# A minibinder for a DUF1878 domain-containing protein

Target, a DUF1878 domain-containing protein from Eubacteriales: MSFKELTKYRMQLLKVLSEKEFSLDFHIFAMEAVQDAQYISEEDAENVAKLIVDCANAGDGEDEIIEKARFKVDYEKYVFGVKKALYGLGVEDGRVENLMSLYKEDLMNAFNHGWSAECVAENMNDDY

Starting binder, 81 residues: SEAEKERLLNEGAAEVLKDAENVTEEQQRDWVRRLLRAVENNDEEEAERVLSEIEEATGDELIALALLALSFIIDRAVAAQ

The predicted pose of the binder on its target:
């Protein structure tokens, strides 16, 4: 992760948001959300930035965008946690990615129902 | 005007930096001028340099982000007049 690429997304995001009448606190939130996602991956940072921009362009208010962006960041952290738990069980890289793909819809359901990442990883590994 | 943008951003920056012990008024004015120029020119490399300097001097990345966000807000607000 390069500081230059993080600054690029922040400046693009801030430019779009400045054309709306959003608060300074919201601008800071948006930048923090992108940064939180970037600790997971560059792709997640891009997706969070795009989500915020798309919502702003659709006319969503600050509170609605905050809720959607926080949900997306929290979900991606959960997904990363499941991958870590699979590695902790000794699952090799190729199998981890295969399991994550197979269980994609089940992961969202498990997240919404509050299942721990460890529990989900164990079920995934046992089922295949 | 550019002078109006600098005046407004310096006022906001003074508030954001009020508790920073090692930031001089000269340093604050330098960051303000450079941030406004970077925003106007979409100069990502200069913005990165200024953000890094602010974080290093203050110990707080949030202060750097707040100053960048203010720069965009003020640039847009004055341009809309």
């Amino acid at each position: 992760m390069s500081f230059k690429e993080l600054t690029k997304y922040r400046m693009q995001l801030l430019k779009v948001l400045s054309e709306k009448e959003f608060s300074l606190d919201f601008h800071i939130f948006a930048m923090e959300a992108v940064q939180d996602a970037q600790y997971i991956s560059e792709e997640d940072a891009e997706n969070v930035a795009k989500l915020i921009v798309d919502c702003a362009n659709a006319g969503d208010g600050e509170d609605e965008i905050i809720e959607k962006a926080r949900f997306k960041v929290d979900y991606e952290k959960y997904v990363f946690g499941v991958k870590k738990a699979l590695y902790g069980l000794g699952v090799e890289d190729g199998r981890v990615e295969n399991l994550m793909s197979l269980y994609k819809e089940d992961l969202m359901n498990a997240f919404n129902h509050g299942w721990s990442a460890e529990c989900v990883a164990e079920n995934m590994n046992d089922d295949y | 005007s550019e002078a109006e943008k600098e005046r407004l951003l310096n006022e906001g920056a003074a508030e954001v930096l009020k508790d920073a012990e090692n930031v001089t008024e000269e340093q604050q004015r330098d960051w303000v001028r450079r941030l406004l120029r970077a925003v106007e020119n979409n100069d990502e490399e200069e913005a990165e340099r200024v953000l890094s300097e602010i974080e290093e001097a203050t110990g707080d990345e949030l202060i750097a982000l707040a100053l960048l966000a203010l720069s965009f807000i003020i640039d847009r607000a004055v341009a809309a007049q």

The site lay on the target's helices, where hydrophobic Phe3, Met11, Leu14, Leu24 and Met31 sat among basic Lys4, Lys8, Arg10 and Lys15. The binder met it with its third and fourth helices. Every structure and outcome here was predicted, with no experiment behind it. Each step made two substitutions in the working design, the best binder so far.

## 1. Asn42→Pro and Glu48→Lys

We began with loop residue Asn42, which grazed target Met11, and helix 3's Glu48, which lay against Phe3, Lys4 and Thr7 and hydrogen-bonded to the Lys4 backbone. The variant was a far weaker predicted hit than the working design. No reliable pose emerged. Lysine may have been repelled by target Lys4, or proline may have strained the loop.

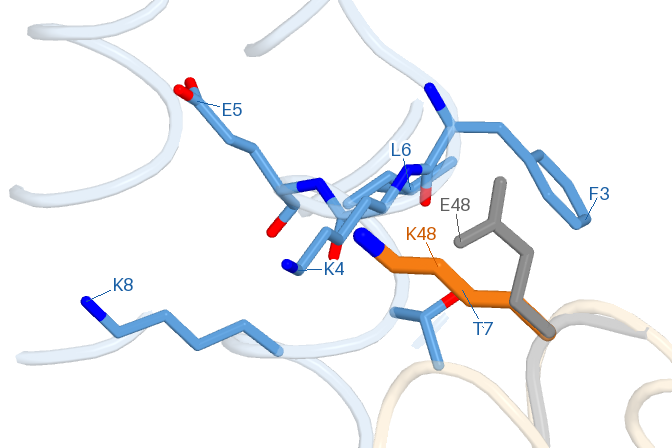
Glu48→Lys overlaid on the earlier pose near target Phe3, Lys4 and Thr7, with the old side chain gray, the new one orange and target residues blue. Each close-up shows one of several predicted models, with close polar atoms joined by dashes; only those that persist from model to model count as bonds in the text.

## 2. Phe72→Tyr and Arg76→Ala

On helix 4, Phe72 rested on target Met11, Leu14 and Lys15, and Arg76 on Ser18. Modeling suggested that the binder gained affinity, and this became the working design. Both new residues kept those partners, though binder Glu48 loosened from Thr7. Tyrosine preserved the ring, and alanine removed positive charge near target Lys15; either might have helped.

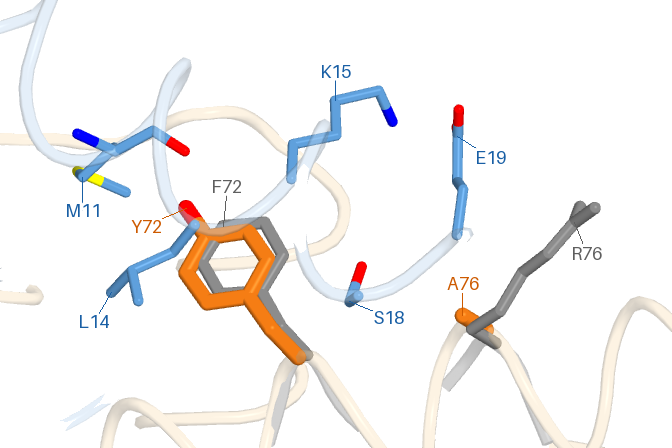
Phe72→Tyr and Arg76→Ala beside target Met11, Leu14, Lys15 and Ser18.

## 3. Glu48→Lys and Tyr72→Ala

Glu48 now only brushed target Lys4 and Thr7, while Tyr72 covered Met11, Leu14 and Lys15. Predicted affinity came out far behind the working design's. The binder found no dependable placement. Losing the ring probably uncovered a hydrophobic patch, but the charge reversal was also suspect.

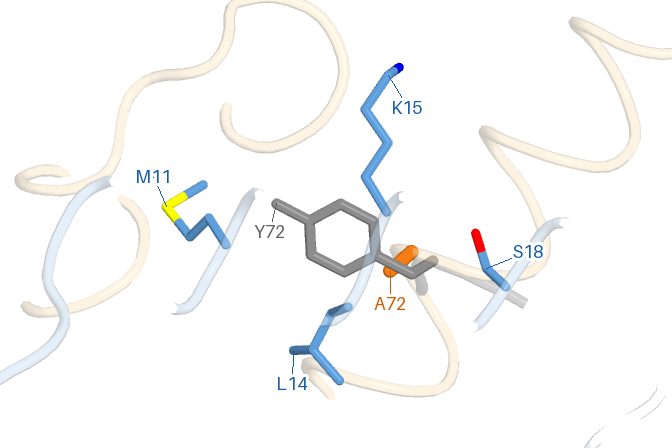
Tyr72→Ala overlaid on the earlier pose near target Met11, Leu14 and Lys15.

## 4. Ala47→Ile and Leu65→Tyr

Ala47, on helix 3, touched target Met11, and Leu65, on helix 4, touched Met31. The computed outcome was about flat for binding, so the working design stayed. Ile47 kept Met11, and Tyr65 hydrogen-bonded to Thr7 while packing against Arg10 and Met31. Binder Leu62 gained Met31, Glu32 and Gln35, but Glu44 lost Lys8 and Tyr72 lost Met11. Gains and losses apparently cancelled.

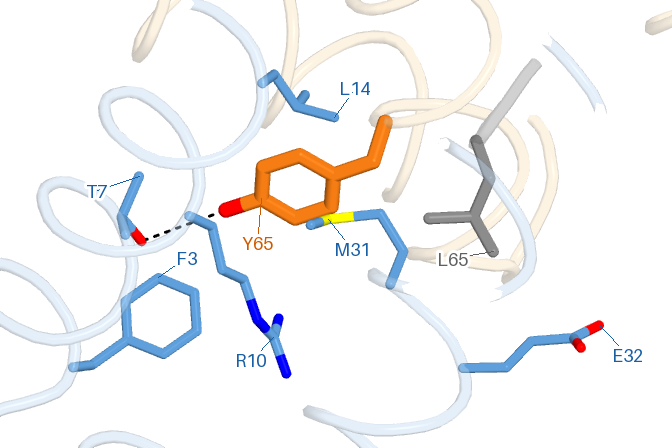
Leu65→Tyr among target Thr7, Arg10 and Met31.

## 5. Ala47→His and Tyr72→Val

Both Ala47 and Tyr72 leaned on target Met11, with the tyrosine also reaching Leu14 and Lys15. Here, predicted binding worsened sharply. The complex had no convincing arrangement. Valine was probably too short to replace the ring, and polar histidine may have suited the methionine poorly.

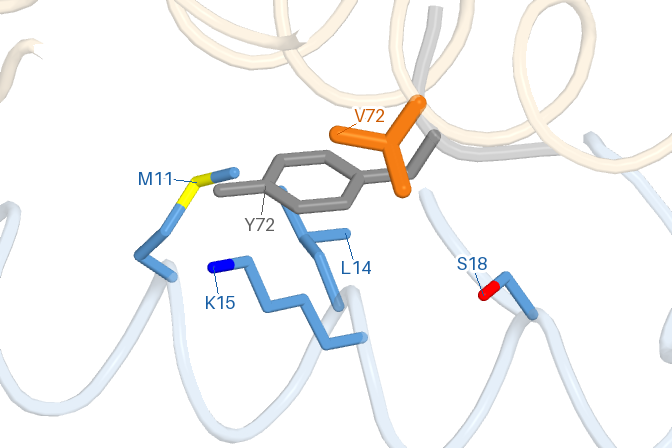
Tyr72→Val facing target Met11, Leu14 and Lys15.

## 6. Glu61→Lys and Ala76→Gln

Helix 4's Glu61, initially salt-bridged to target Arg10, had no steady partner at this point; Ala76 touched Ser18. With these substitutions, the predicted verdict was severe impairment. The pose was unresolved. Lysine near Arg10 could have brought like charges together, though glutamine's share was unknown.

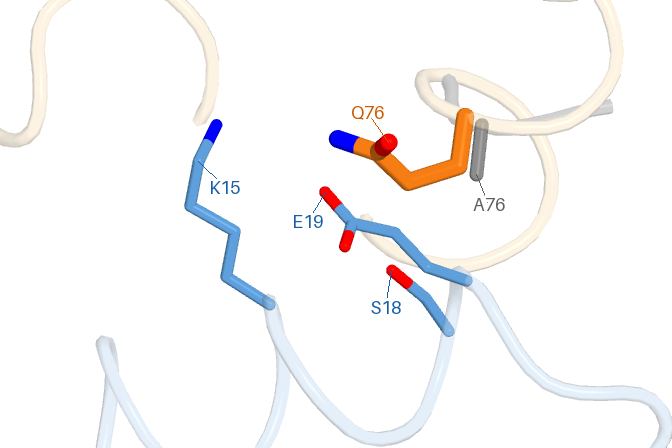
Ala76→Gln overlaid on the earlier pose near target Ser18 and Glu19.

## 7. Ala38→Lys and Leu68→Glu

Ala38, on helix 2, skimmed target Met11, and helix 4's Leu68 sat against Leu14. This binder was a much weaker hit in the prediction. It had no trustworthy pose. Both substitutions placed charge beside hydrophobic side chains, where shedding water would probably be costly.

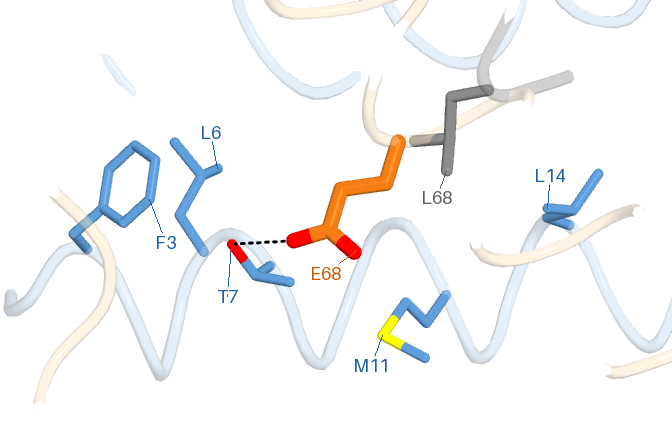
Leu68→Glu near target Met11 and Leu14.

## 8. Leu70→Phe and Ala76→Val

Further along helix 4, Leu70 just reached target Leu24, and Ala76 met Ser18. Modeling suggested a large loss of affinity. Phe70 packed against Leu24 and Val76 against Ser18, but the binder shifted on the target. The added bulk may have displaced the helix.

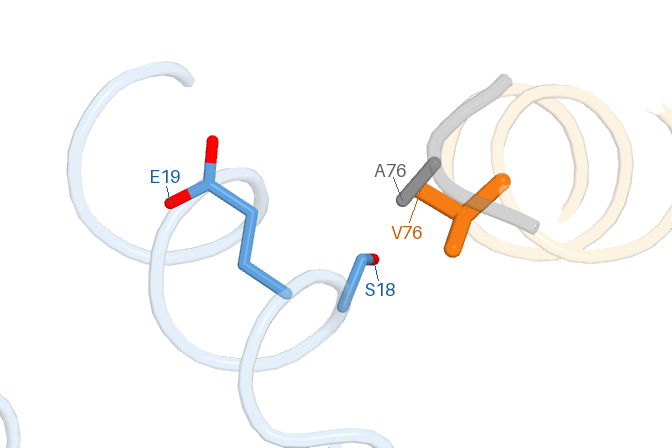
Ala76→Val beside target Ser18 and Glu19.

## 9. Leu51→Tyr and Glu55→Tyr

On helix 3, Leu51 touched target Phe3, while Glu55 had no lasting partner. Set against the working design, computed affinity came out behind. Yet Tyr51 reached Phe3 and Leu6, and Tyr55 reached Ser2 and Phe3. These extra contacts did not explain the decline.

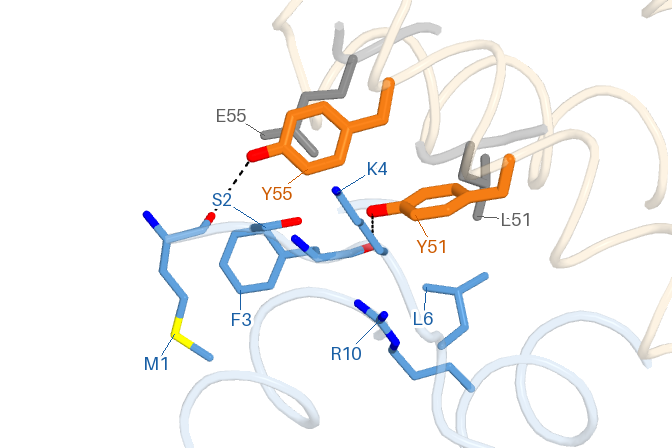
Leu51→Tyr and Glu55→Tyr around target Ser2, Phe3 and Leu6.

## 10. Glu48→Lys and Glu55→Arg

Glu48 lay lightly against target Lys4 and Thr7, and Glu55 lacked a stable contact. The computed outcome was strongly negative for binding. No clear pose formed. Turning two acids into bases near target Lys4 plausibly caused repulsion. Lys48 had now accompanied three large losses, though never alone.

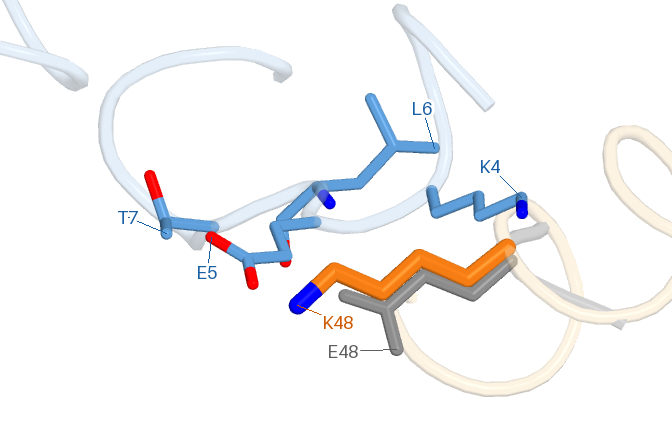
Glu48→Lys overlaid on the earlier pose near target Lys4 and Thr7.

## 11. Ala69→Val and Tyr72→Lys

Ala69, midway along helix 4, nestled against target His27, and Tyr72 spanned Met11, Leu14 and Lys15. Predicted binding worsened greatly. The binder's position was uncertain. Lysine traded the ring for a charge beside target Lys15, while branched valine may have crowded His27.

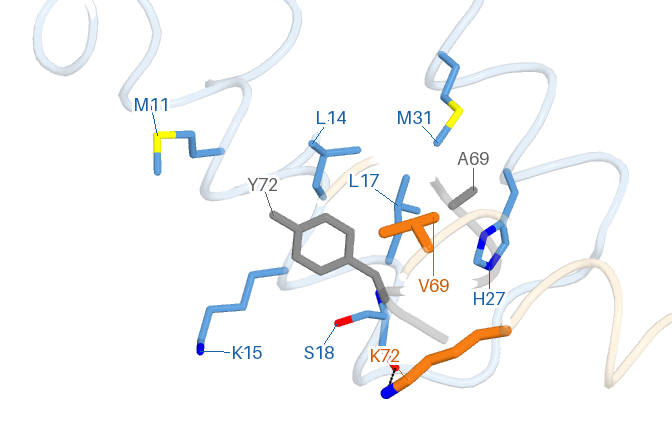
Ala69→Val and Tyr72→Lys facing target Met11, Leu14, Lys15 and His27.

## 12. Ala47→Leu and Ala76→Leu

These alanines touched target Met11 and Ser18, respectively. Once both were leucine, the modeled verdict was heavy impairment. No credible pose remained. Size alone was a poor explanation, since earlier designs had accommodated Ile47 and Arg76; shape may have mattered.

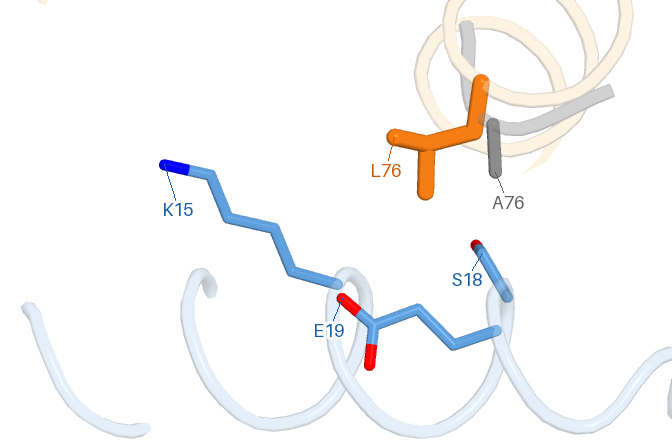
Ala76→Leu near target Ser18 and Glu19.

## 13. Leu62→Tyr and Tyr72→Lys

Leu62, early in helix 4, grazed target Ile28 and Glu32, while Tyr72 lay over Met11, Leu14 and Lys15. The variant was predicted to be a far weaker hit. It lacked a settled pose. Every variant without a ring at 72 had fared this way, pointing toward that position without clearing Tyr62.

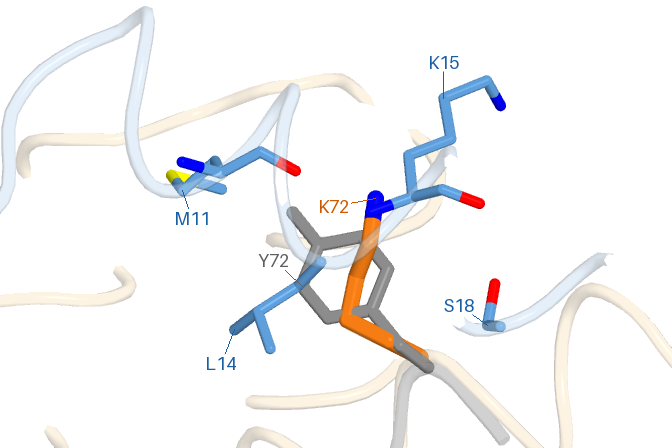
Tyr72→Lys overlaid on the earlier pose near target Met11, Leu14 and Lys15.

## 14. Ala38→Ser and Ala69→Val

Ala38 made glancing contact with target Met11, and Ala69 sat against His27. Modeling suggested that the binder lost much of its affinity. Docking was inconclusive. Because serine was a modest change, valine seemed the likelier cause, perhaps wedging the helices apart.

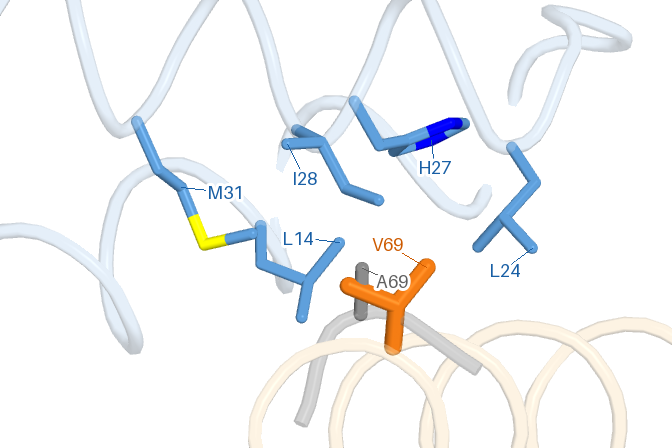
Ala69→Val among target Leu14, His27 and Met31.

## 15. Glu4→Leu and Ala66→Lys

Binder Glu4, on helix 1, had no steady target contact, and helix 4's Ala66 brushed target Leu24 and Ile28. Predicted affinity came out far ahead, making this the working design. Lys66 packed against Ile28, and binder Leu70 settled onto Leu24. Lysine's long hydrocarbon stem could have covered Ile28 while its charge stayed in water. Leu4 made no steady contact but may have helped indirectly.

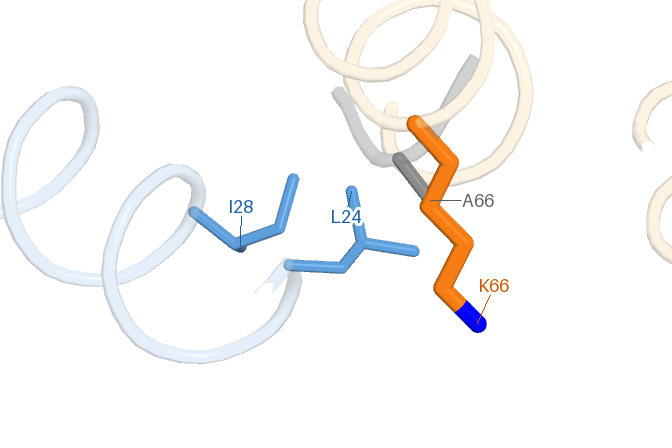
Ala66→Lys beside target Leu24 and Ile28.

## 16. Glu48→Asp and Leu65→Trp

In the new working design, Glu48 touched target Phe3 and Lys4, and Leu65 touched Arg10 and Met31. The computed outcome was negative for binding. Both replacements kept those partners and added Thr7, Asp48 with a hydrogen bond, while binder Leu62 gained Glu32. Again, the contacts left the loss unexplained.

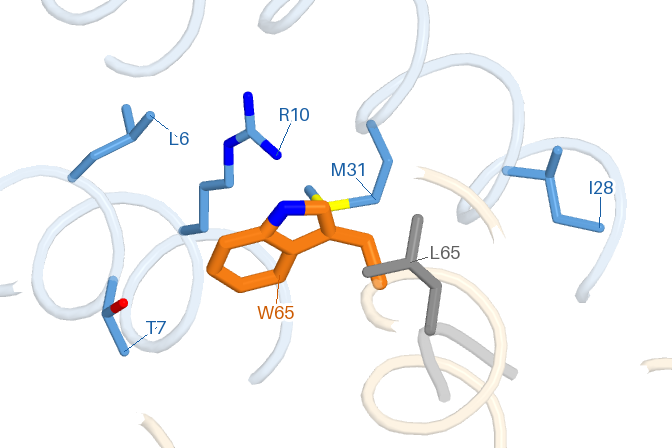
Leu65→Trp among target Thr7, Arg10 and Met31.

## 17. Glu48→Asp and Leu65→Arg

The same positions changed: Glu48, against target Phe3 and Lys4, and Leu65, against Arg10 and Met31. Predicted binding worsened drastically. No reliable pose survived. With Asp48 shared, the further drop from the previous step implicated Arg65, probably through repulsion from target Arg10.

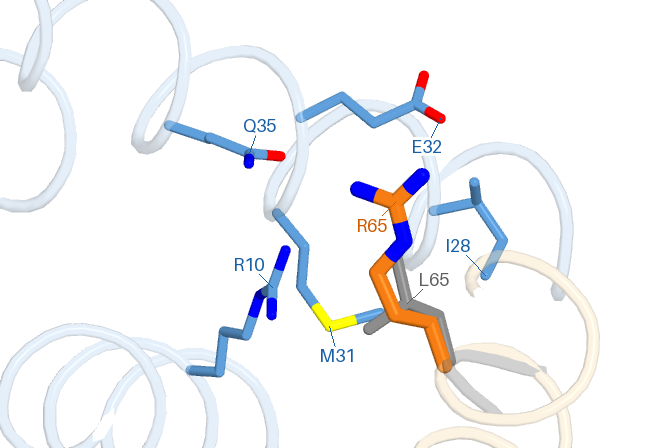
Leu65→Arg overlaid on the earlier pose near target Arg10 and Met31.

## 18. Leu65→Val and Leu70→Ala

Leu65 bridged target Arg10 and Met31, and Leu70 rested on Leu24. With both shortened, the predicted verdict was impairment. Val65 kept only Met31, and Ala70 scarcely reached Leu24. Binder Ala69 traded His27 for Leu14, and Leu51 gained Phe3. The smaller side chains probably left the hydrophobic surface less well covered.

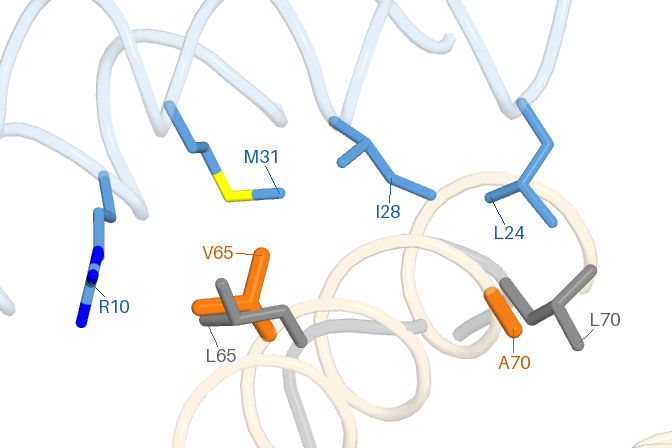
Leu65→Val and Leu70→Ala near target Arg10, Leu24 and Met31.

## What the target wanted

The best design came from step 15 and carried Glu4→Leu, Ala66→Lys, Phe72→Tyr and Arg76→Ala. Its interface was modeled with confidence, and its predicted binding far exceeded the starting binder's.

Final binder: SEALKERLLNEGAAEVLKDAENVTEEQQRDWVRRLLRAVENNDEEEAERVLSEIEEATGDELIALKLLALSYIIDAAVAAQ

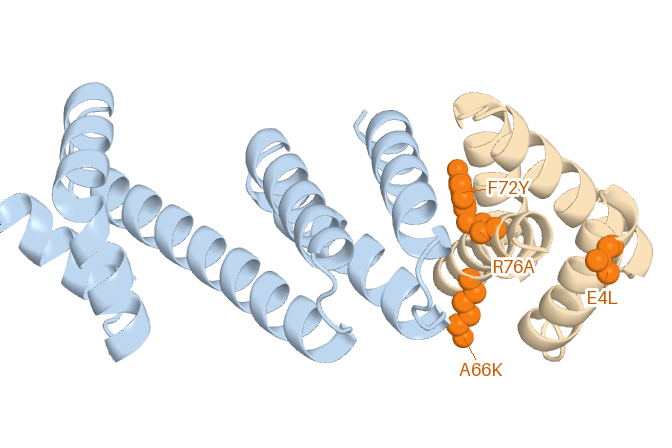
The final complex, with the target pale blue, the binder pale orange and side chains changed from the start as orange spheres.

Because substitutions came in pairs, individual preferences remained inferences. On binder helix 4, the predictions favored an aromatic ring at 72 over target Met11, Leu14 and Lys15, and leucines at 65, 68 and 70 against Met31, Leu14 and Leu24. Tyrosine at 65, paired with Ile47, merely broke even. The favored design also had Lys66 along Ile28, alanines at 69 and 76 against His27 and Ser18, and the untested Ile73 on Leu24 and His27.

Around that core, the predictions favored keeping acids opposite the target's bases. Binder Glu45 and Glu61 formed salt bridges with Lys4 and Arg10, Glu44 lay against Lys8 and Met11, and Glu48 against Phe3 and Lys4. They argued against positive charge at 48, 61 or 65, charge at 68, branching at 69 or 76, and loss of the ring at 72.